Student: The target is a HotDog ACOT-type domain-containing protein from Lactobacillaceae.

Target sequence: MAFYQEKTGEFYVEANQLNHLNILHGGELFKHCDAAIGLLASRYAGSRVLTVAVKAFNFRKIALVGELICFNVTLLSTSKKTMTFYAEITARTFEGDSRVIGEAVFVFVAVNHDLETIKIKPFKPTDDGQIDYIHKIQNHFHLN

Starting minibinder: DEDELRVVQAAEAALYMGEKALRLAEAFNLDDDDDGDDDFAGDGDLSSYYDRISELIEKLNEALEAGDFDKASEYASQLAQLAQELQFYLIN

Here is the predicted structure of the unmutated complex.
């Protein structure tokens, strides 16, 4: 099981998810992205999680009805009680062509059922390829 | 154009964040109860966040309806930031 990176939270764009410009509604994309990252965050923490910051959410390209939205979620770093994640957001056509449509950096905390923050285990990446990937993202978004 | 599409999507995300933060604040208020204490430092802080987010939601919707994308972008940034601050305040 890869706690470092996971493709998760995919969905097809449906007609009721479009805005008045007939493109995927930004709130729908945000909601799905938040949920997709939350799945990995919850598994990493072993608890419920809450979003406490969105450091970046870049809308780069539109997505249209019938396209498959996918999130490639990567744990970047931890503090004593926070987890910072990157999401690469892609859209895939019916013919299977994929493109990046956006990206995001979210910060989560772990909470108990009373919504009190709890301590999380430190993240220590060990694979050089993952470390290089994480550093590139952190440098791009000025996170370190 | 493409910049306007990005502004609209970002504004839509900010509205979602603001509405989610308000729903969370309402849930905390129900669970924690108002207790009747009018201590302005504590009560004023939560009320201030709630009122400011509610006002930004209204202004952002008005800017979008008017096609004022410069104001929409400005309000969206403020709303997203304030929504995050409220969520952080509520958690701790």
């Amino acid at each position: 099981m890869a706690f470092y990176q996971e493709k998760t939270g995919e969905f097809y764009v449906e007609a009721n998810q479009l805005n008045h410009l007939n493109i995927l509604h930004g709130g729908e994309l945000f909601k799905h992205c938040d949920a997709a990252i939350g799945l990995l965050a919850s598994r990493y923490a072993g608890s419920r999680v809450l979003t406490v910051a969105v450091k970046a959410f870049n809308f780069r390209k539109i997505a249209l009805v019938g396209e498959l939205i996918c999130f490639n979620v990567t744990l970047l770093s931890t503090s004593k009680k926070t987890m910072t994640f990157y999401a690469e957001i892609t859209a895939r056509t019916f013919e299977g062509d994929s493109r990046v449509i956006g990206e995001a950096v979210f910060v989560f905390v772990a909470v108990n059922h009373d919504l009190e923050t709890i301590k999380i285990k430190p993240f220590k990446p060990t694979d050089d390829g993952q470390i290089d990937y994480i550093h590139k993202i952190q440098n791009h978004f000025h996170l370190n | 154009d493409e910049d306007e599409l990005r502004v609209v999507q970002a504004a839509e995300a900010a509205l979602y964040m603001g509405e989610k933060a308000l729903r969370l604040a309402e849930a905390f208020n129900l669970d924690d109860d108002d207790d009747g204490d009018d201590d302005f430092a504590g009560d004023g802080d939560l009320s201030s966040y709630y009122d400011r987010i509610s006002e930004l939601i209204e202004k952002l919707n008005e800017a979008l309806e008017a096609g004022d994308f410069d104001k929409a972008s400005e309000y969206a940034s403020q709303l997203a930031q304030l929504a995050q601050e409220l969520q952080f305040y509520l958690i701790n």

Tutor: Every structure and outcome discussed here is computed rather than measured.

Student: What happens with L to Q at position 5, R to S at position 6 and A to N at position 13, all in the binder's first helix?

Tutor: That variant ranks far lower, so the starting design remains our template. Q5 keeps the target's I23 and I62 but loses L21, while S6 hydrogen-bonds to the target's F59 backbone. N13 puts a polar amide where alanine met the target's F30 and F59. That may suit the aromatic rings poorly, though the mutations can't be judged separately.

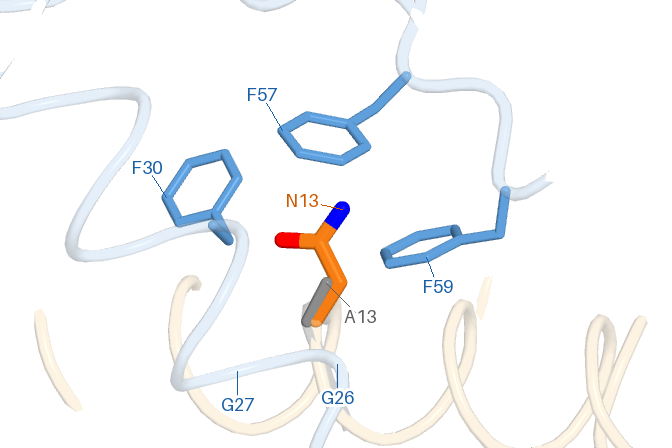
A to N at position 13 near target F30 and F59, with the old side chain gray, the new one orange and target residues blue. Each close-up shows one of several predicted models, with close polar atoms joined by dashes; the text follows the consensus of the predictions, so the two can differ.

Student: And Q to P at position 9?

Tutor: The ranking is essentially unchanged, and the template stays. Proline still touches the target's I23 and F59, but gives up G26 and glutamine's hydrogen bond to the target's L24 backbone. Contacts shift elsewhere too, with binder A13 gaining target F57, which may compensate.

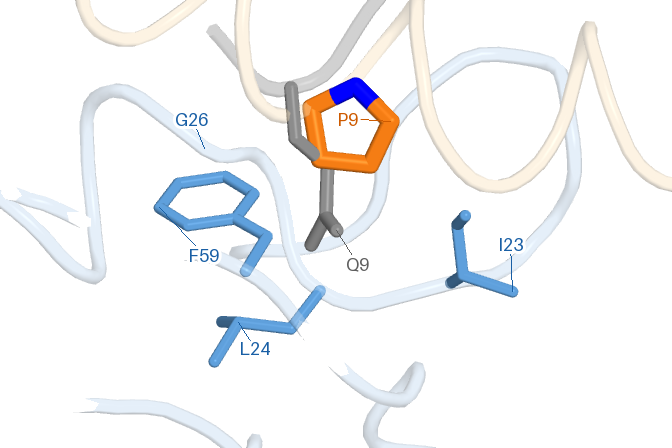
Q to P at position 9, with target I23, L24, G26 and F59.

Student: How about E to W at position 12 with A to G at position 13?

Tutor: It ranks much lower, and the binder has no reliable placement. In the template, E12 hydrogen-bonds to the target's N19 and G26 backbone and lies against H25. Bulky tryptophan probably can't reproduce that polar fit, while glycine removes the methyl facing the target's F30 and F59 and tends to loosen helices.

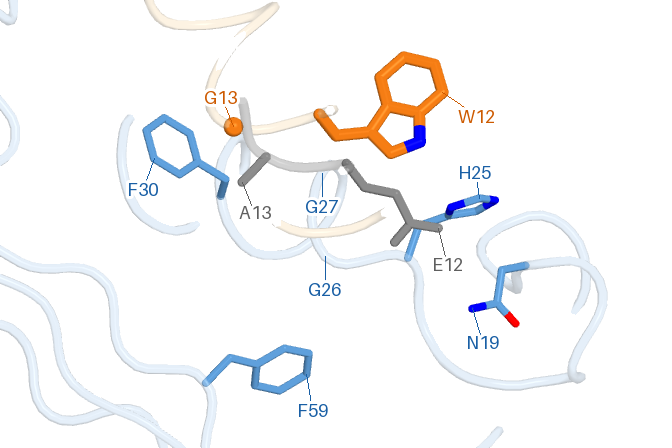
E to W at position 12 and A to G at position 13, near target N19, H25, F30 and F59.

Student: What does Y to D at position 16 do?

Tutor: It is predicted to destabilize the complex. Tyrosine lies against F30 and K31 on a target helix, whereas aspartate contacts G27 and F30 and loses K31. Opposite charges might seem attractive here, but the broad ring apparently covers this surface better.

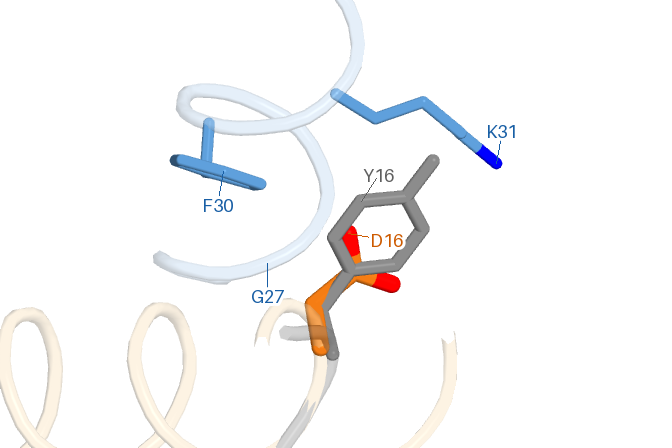
Y to D at position 16, beside target G27, F30 and K31.

Student: Suppose we combine L to R at position 24 with Q to L at position 87.

Tutor: The variant ranks higher and becomes the template. Binder L24, in the first helix, had no consistent contact; arginine reaches the target's L50 and hydrogen-bonds to the T51 backbone. In the third helix, Q87 only grazed target T51, while leucine settles against hydrophobic V52. Both now engage the same target strand, and either could supply the gain.

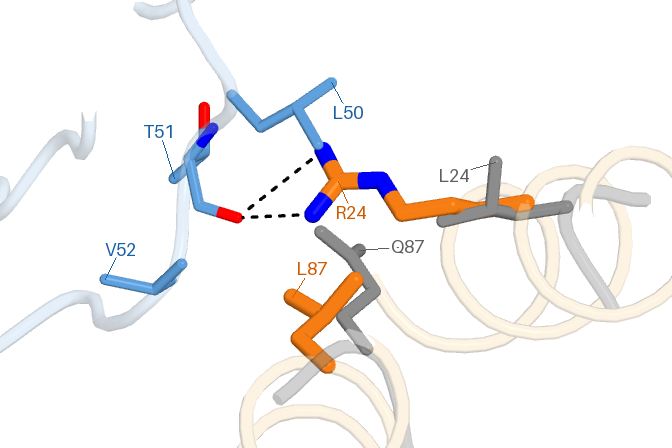
L to R at position 24 and Q to L at position 87, along target L50, T51 and V52.

Student: What about R to K at position 6 and A to Y at position 13?

Tutor: Together they rank far below the template. K6 keeps the target's R60 but loses F59. Y13 adds target F57 to alanine's contacts, yet farther along, binder K20 loses its salt bridge to target D34 and binder R24 its hydrogen bond. The large ring may be wedging the helix away.

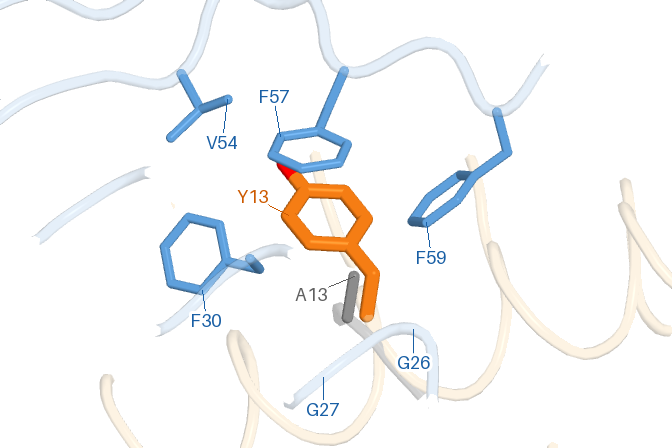
A to Y at position 13, among target F30, F57 and F59.

Student: Take E to D at position 12 and L to I at position 87.

Tutor: These are predicted to destabilize the complex greatly, conservative as they look. D12 retains the hydrogen bonds to target N19 and G26, though its shorter reach may shift the helix. Isoleucine, branched nearer the backbone, loses target V52 and merely brushes T51. Binder R24 also loses its hydrogen bond, so side-chain shape seems to matter.

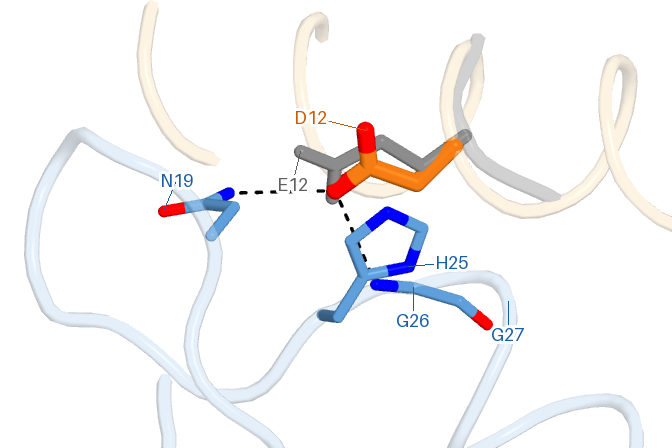
E to D at position 12, with target N19, H25 and G26.

Student: And A to I at position 10, E to K at position 12 and L to K at position 87?

Tutor: That ranks far lower, with no dependable binding arrangement. I10 adds bulk where alanine met target F59, K12 replaces a hydrogen-bond acceptor with a donor, and K87 puts charge where leucine met target V52. Any of these could contribute.

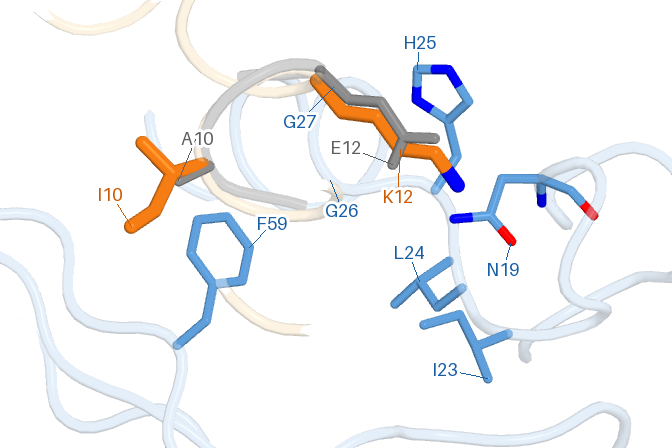
E to K at position 12 and A to I at position 10, overlaid on the template's pose near target N19, G26 and F59.

Student: What comes of L to W at position 5?

Tutor: It is predicted to stabilize the complex, and we carry it forward. Leucine touched the target's L21, I23 and I62. Tryptophan gives up L21 but spreads over I23, F59, R60, K61 and I62, and binder R6 gains a hydrogen bond to the F59 backbone. The wide indole likely covers this loop-rich surface more fully.

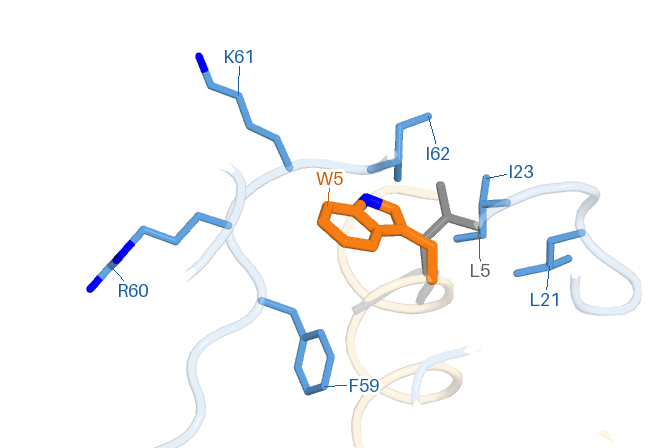
L to W at position 5, with target L21, I23 and F59 through I62.

Student: How do R to D at position 6, M to L at position 17 and Q to W at position 84 fare?

Tutor: They drop the ranking sharply. D6 loses arginine's hydrogen bonds to the target's F59 and R60 backbone, and L17 loses methionine's contacts with target F30 and V54. In the third helix, W84 spans target T51 through V54, but without glutamine's hydrogen bond to the V54 backbone. Its wider coverage apparently can't offset the losses.

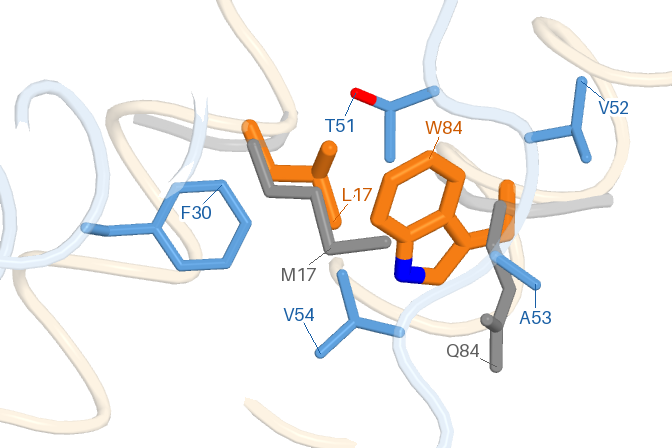
Q to W at position 84 and M to L at position 17, near target F30 and T51 through V54.

Student: And L to R at position 87 alone?

Tutor: This variant ranks lower. Arginine only skims the target's T51 and V52, where leucine sat against V52. Binder I91 also loses target V109 and T117, and binder F28 loses L115. A long, charged side chain seems to unsettle this largely hydrophobic patch.

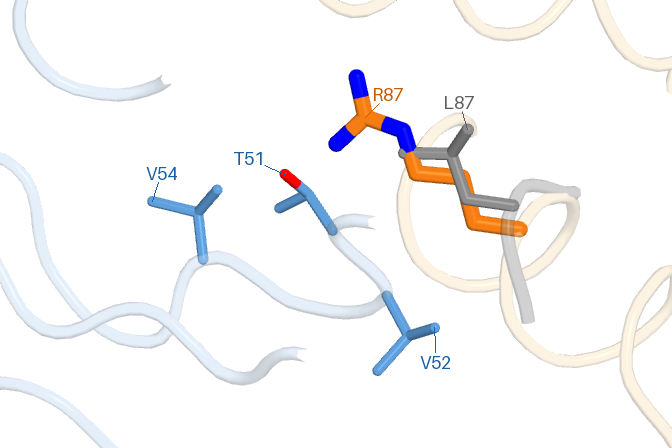
L to R at position 87, facing target T51, V52 and V54.

Student: What about E to K at position 12 with K to R at position 20?

Tutor: The variant falls far below the template, and its position on the target is uncertain. Arginine could in principle keep K20's salt bridge to target D34. I therefore suspect the charge reversal at position 12, which removes the carboxylate bonded to target N19 and G26, though it isn't isolated.

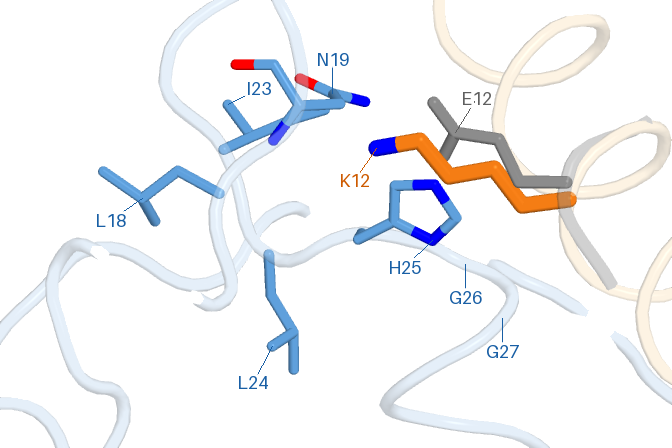
E to K at position 12, superposed on the template's pose near target N19, H25 and G26.

Student: Consider R to W at position 6, Q to A at position 9 and E to A at position 12.

Tutor: Again the ranking is far lower, without a trustworthy pose. The original side chains hydrogen-bonded to the target: R6 to F59 and R60, Q9 to L24, and E12 to N19 and G26. Proline was tolerated at position 9, so the other mutations look likelier causes.

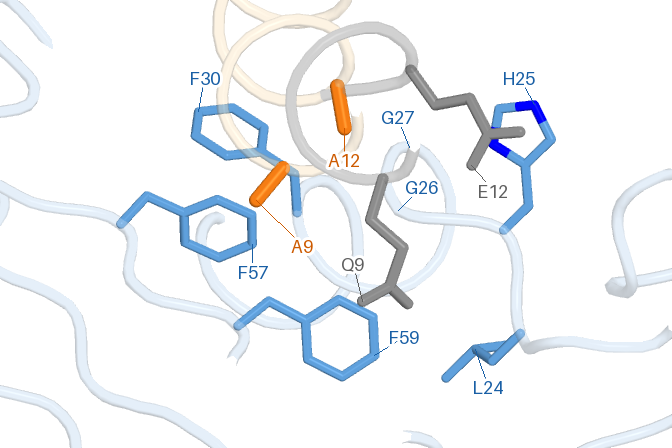
Q to A at position 9 and E to A at position 12, near target L24, H25, G26 and F59.

Student: How about R to M at position 6, A to Y at position 13 and M to I at position 17?

Tutor: The predictions show a strongly destabilized complex. M6 can't make arginine's hydrogen bonds and hardly reaches target F59 and R60, while I17 keeps F30 and V54. Y13 adds target V54 and F57, but binder W5 loses F59. As before, tyrosine may be too large for alanine's space.

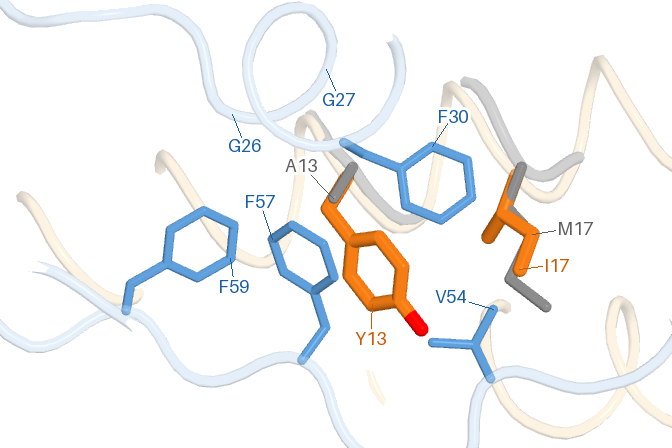
A to Y at position 13 and M to I at position 17, beside target F30, V54, F57 and F59.

Student: And E to V at position 12, M to F at position 17 and I to L at position 91?

Tutor: That ranks much lower, and no convincing complex emerges. Valine can't make E12's side-chain hydrogen bonds, phenylalanine is stiffer than the methionine between target F30 and V54, and leucine reshapes the side chain that met target V52, V109 and T117. Their separate effects are unknown.

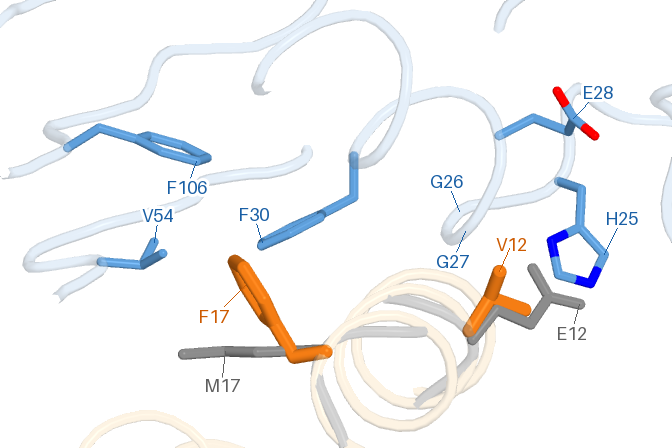
E to V at position 12 and M to F at position 17, laid onto the template's pose near target H25, G26, F30 and V54.

Student: What happens with A to L at position 10 and I to G at position 91?

Tutor: The pair ranks lower. L10 touches target F59, as alanine did. G91, near the end of the third helix, keeps only faint contact with target V52, V109 and T117, so lost hydrophobic bulk there is the likelier explanation.

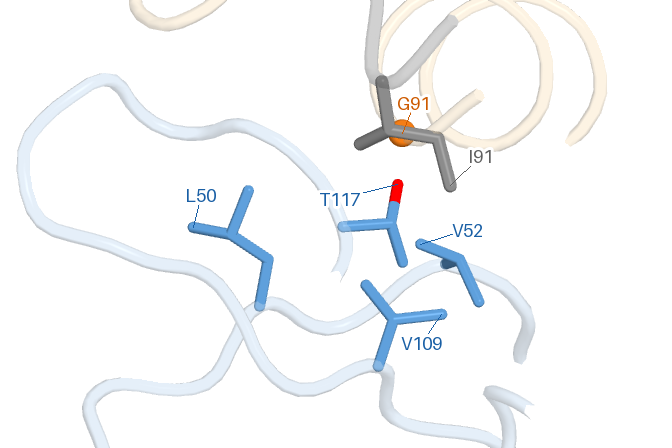
I to G at position 91, with target L50, V52, V109 and T117.

Student: What about F to Y at position 28 and Q to K at position 84?

Tutor: They are predicted to destabilize the complex substantially. F28, in the first helix, rested against target L115, while the more polar tyrosine finds no lasting partner. K84 still touches target V54 but loses A53 and the backbone hydrogen bond. Lysine can only donate such bonds, whereas an amide can also accept them, which may matter here.

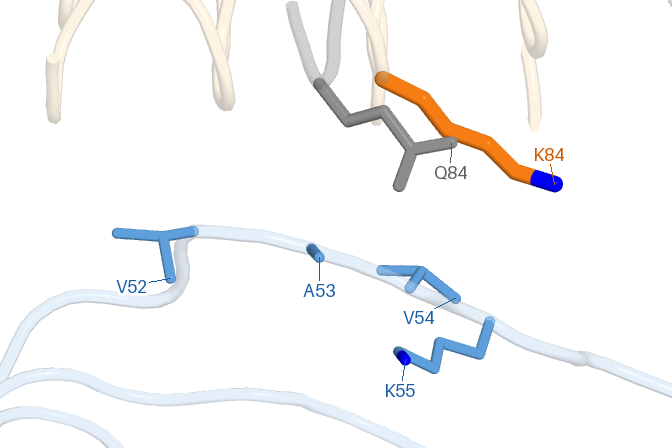
Q to K at position 84, beside target V52 through K55.

Student: And Q to N at position 9, K to M at position 20 and Q to N at position 84?

Tutor: This variant ranks higher and takes over as the template. Both shorter amides keep their backbone hydrogen bonds, N9 to target L24 and N84 to target V54, although N9 loses I23. M20 trades the salt bridge to target D34 for contact with F30 and T51, and binder F28 gains target L50. Added hydrophobic contact may explain the gain, but no mutation earns sole credit.

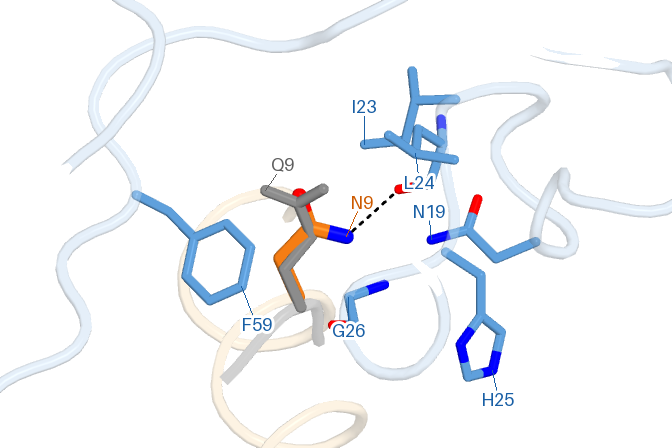
Q to N at position 9, near target I23, L24, G26 and F59.

Student: What does D to R at position 31 do?

Tutor: It ranks about level, so we keep the template. Aspartate, in the first helix, had no persistent target contact. Arginine reaches target L115, but this apparently peripheral contact brings no clear benefit.

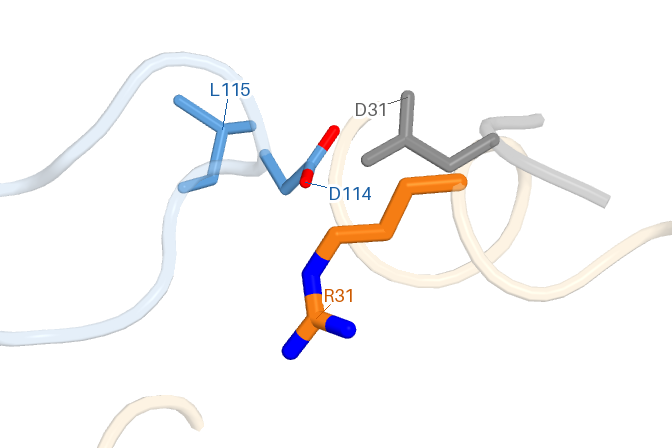
D to R at position 31, near target D114 and L115.

Student: Which design is best overall?

Tutor: The current template, which carries W5, N9, M20, R24, N84 and L87. It ranks far above the starting design, and its interface is predicted with confidence.

Final sequence: DEDEWRVVNAAEAALYMGEMALRRAEAFNLDDDDDGDDDFAGDGDLSSYYDRISELIEKLNEALEAGDFDKASEYASQLAQLANELLFYLIN

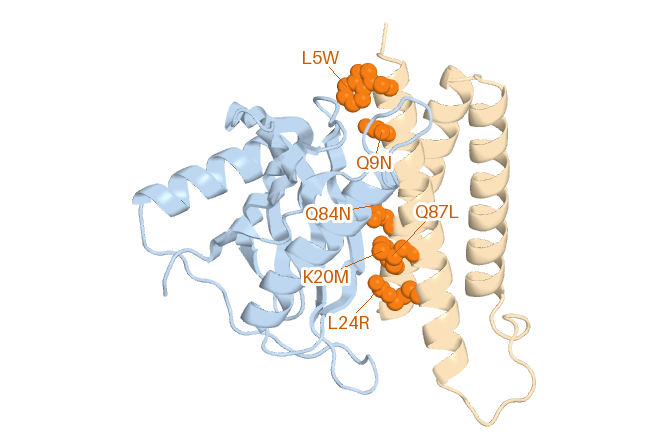
The whole final complex, with the target pale blue, the binder pale orange and side chains that differ from the start as orange spheres.

Student: So what does this target want from a binder?

Tutor: The predictions favor a first helix that combines aromatic cover with well-placed hydrogen bonds. Single mutations support a large ring at binder position 5, over target I23 and F59 through I62, and tyrosine over aspartate at position 16, against target F30 and K31. They also favor keeping E12 for target N19 and G26, R6 for the F59 and R60 backbone, and a small A13 against F30 and F59. Every variant altering those three ranks far lower, though always with other mutations present. Position 9 is more forgiving.

Farther along, the favored design places flexible, hydrophobic M17 and M20 against target F30, and F28 against L50 and L115. Binder R24 and a compact amide at position 84 hydrogen-bond to the strand backbone at target T51 and V54. Hydrophobic L87 and I91 cover target V52, with I91 also reaching V109 and T117.

The predictions argue against charge at position 87 and aspartate at 16 and, less directly, against replacing E12, adding bulk at 13, removing it at 91 or giving up the hydrogen bonds at 6 and 84. The salt bridge to target D34 appears dispensable, and extra contacts seem to help only when the rest of the interface stays seated.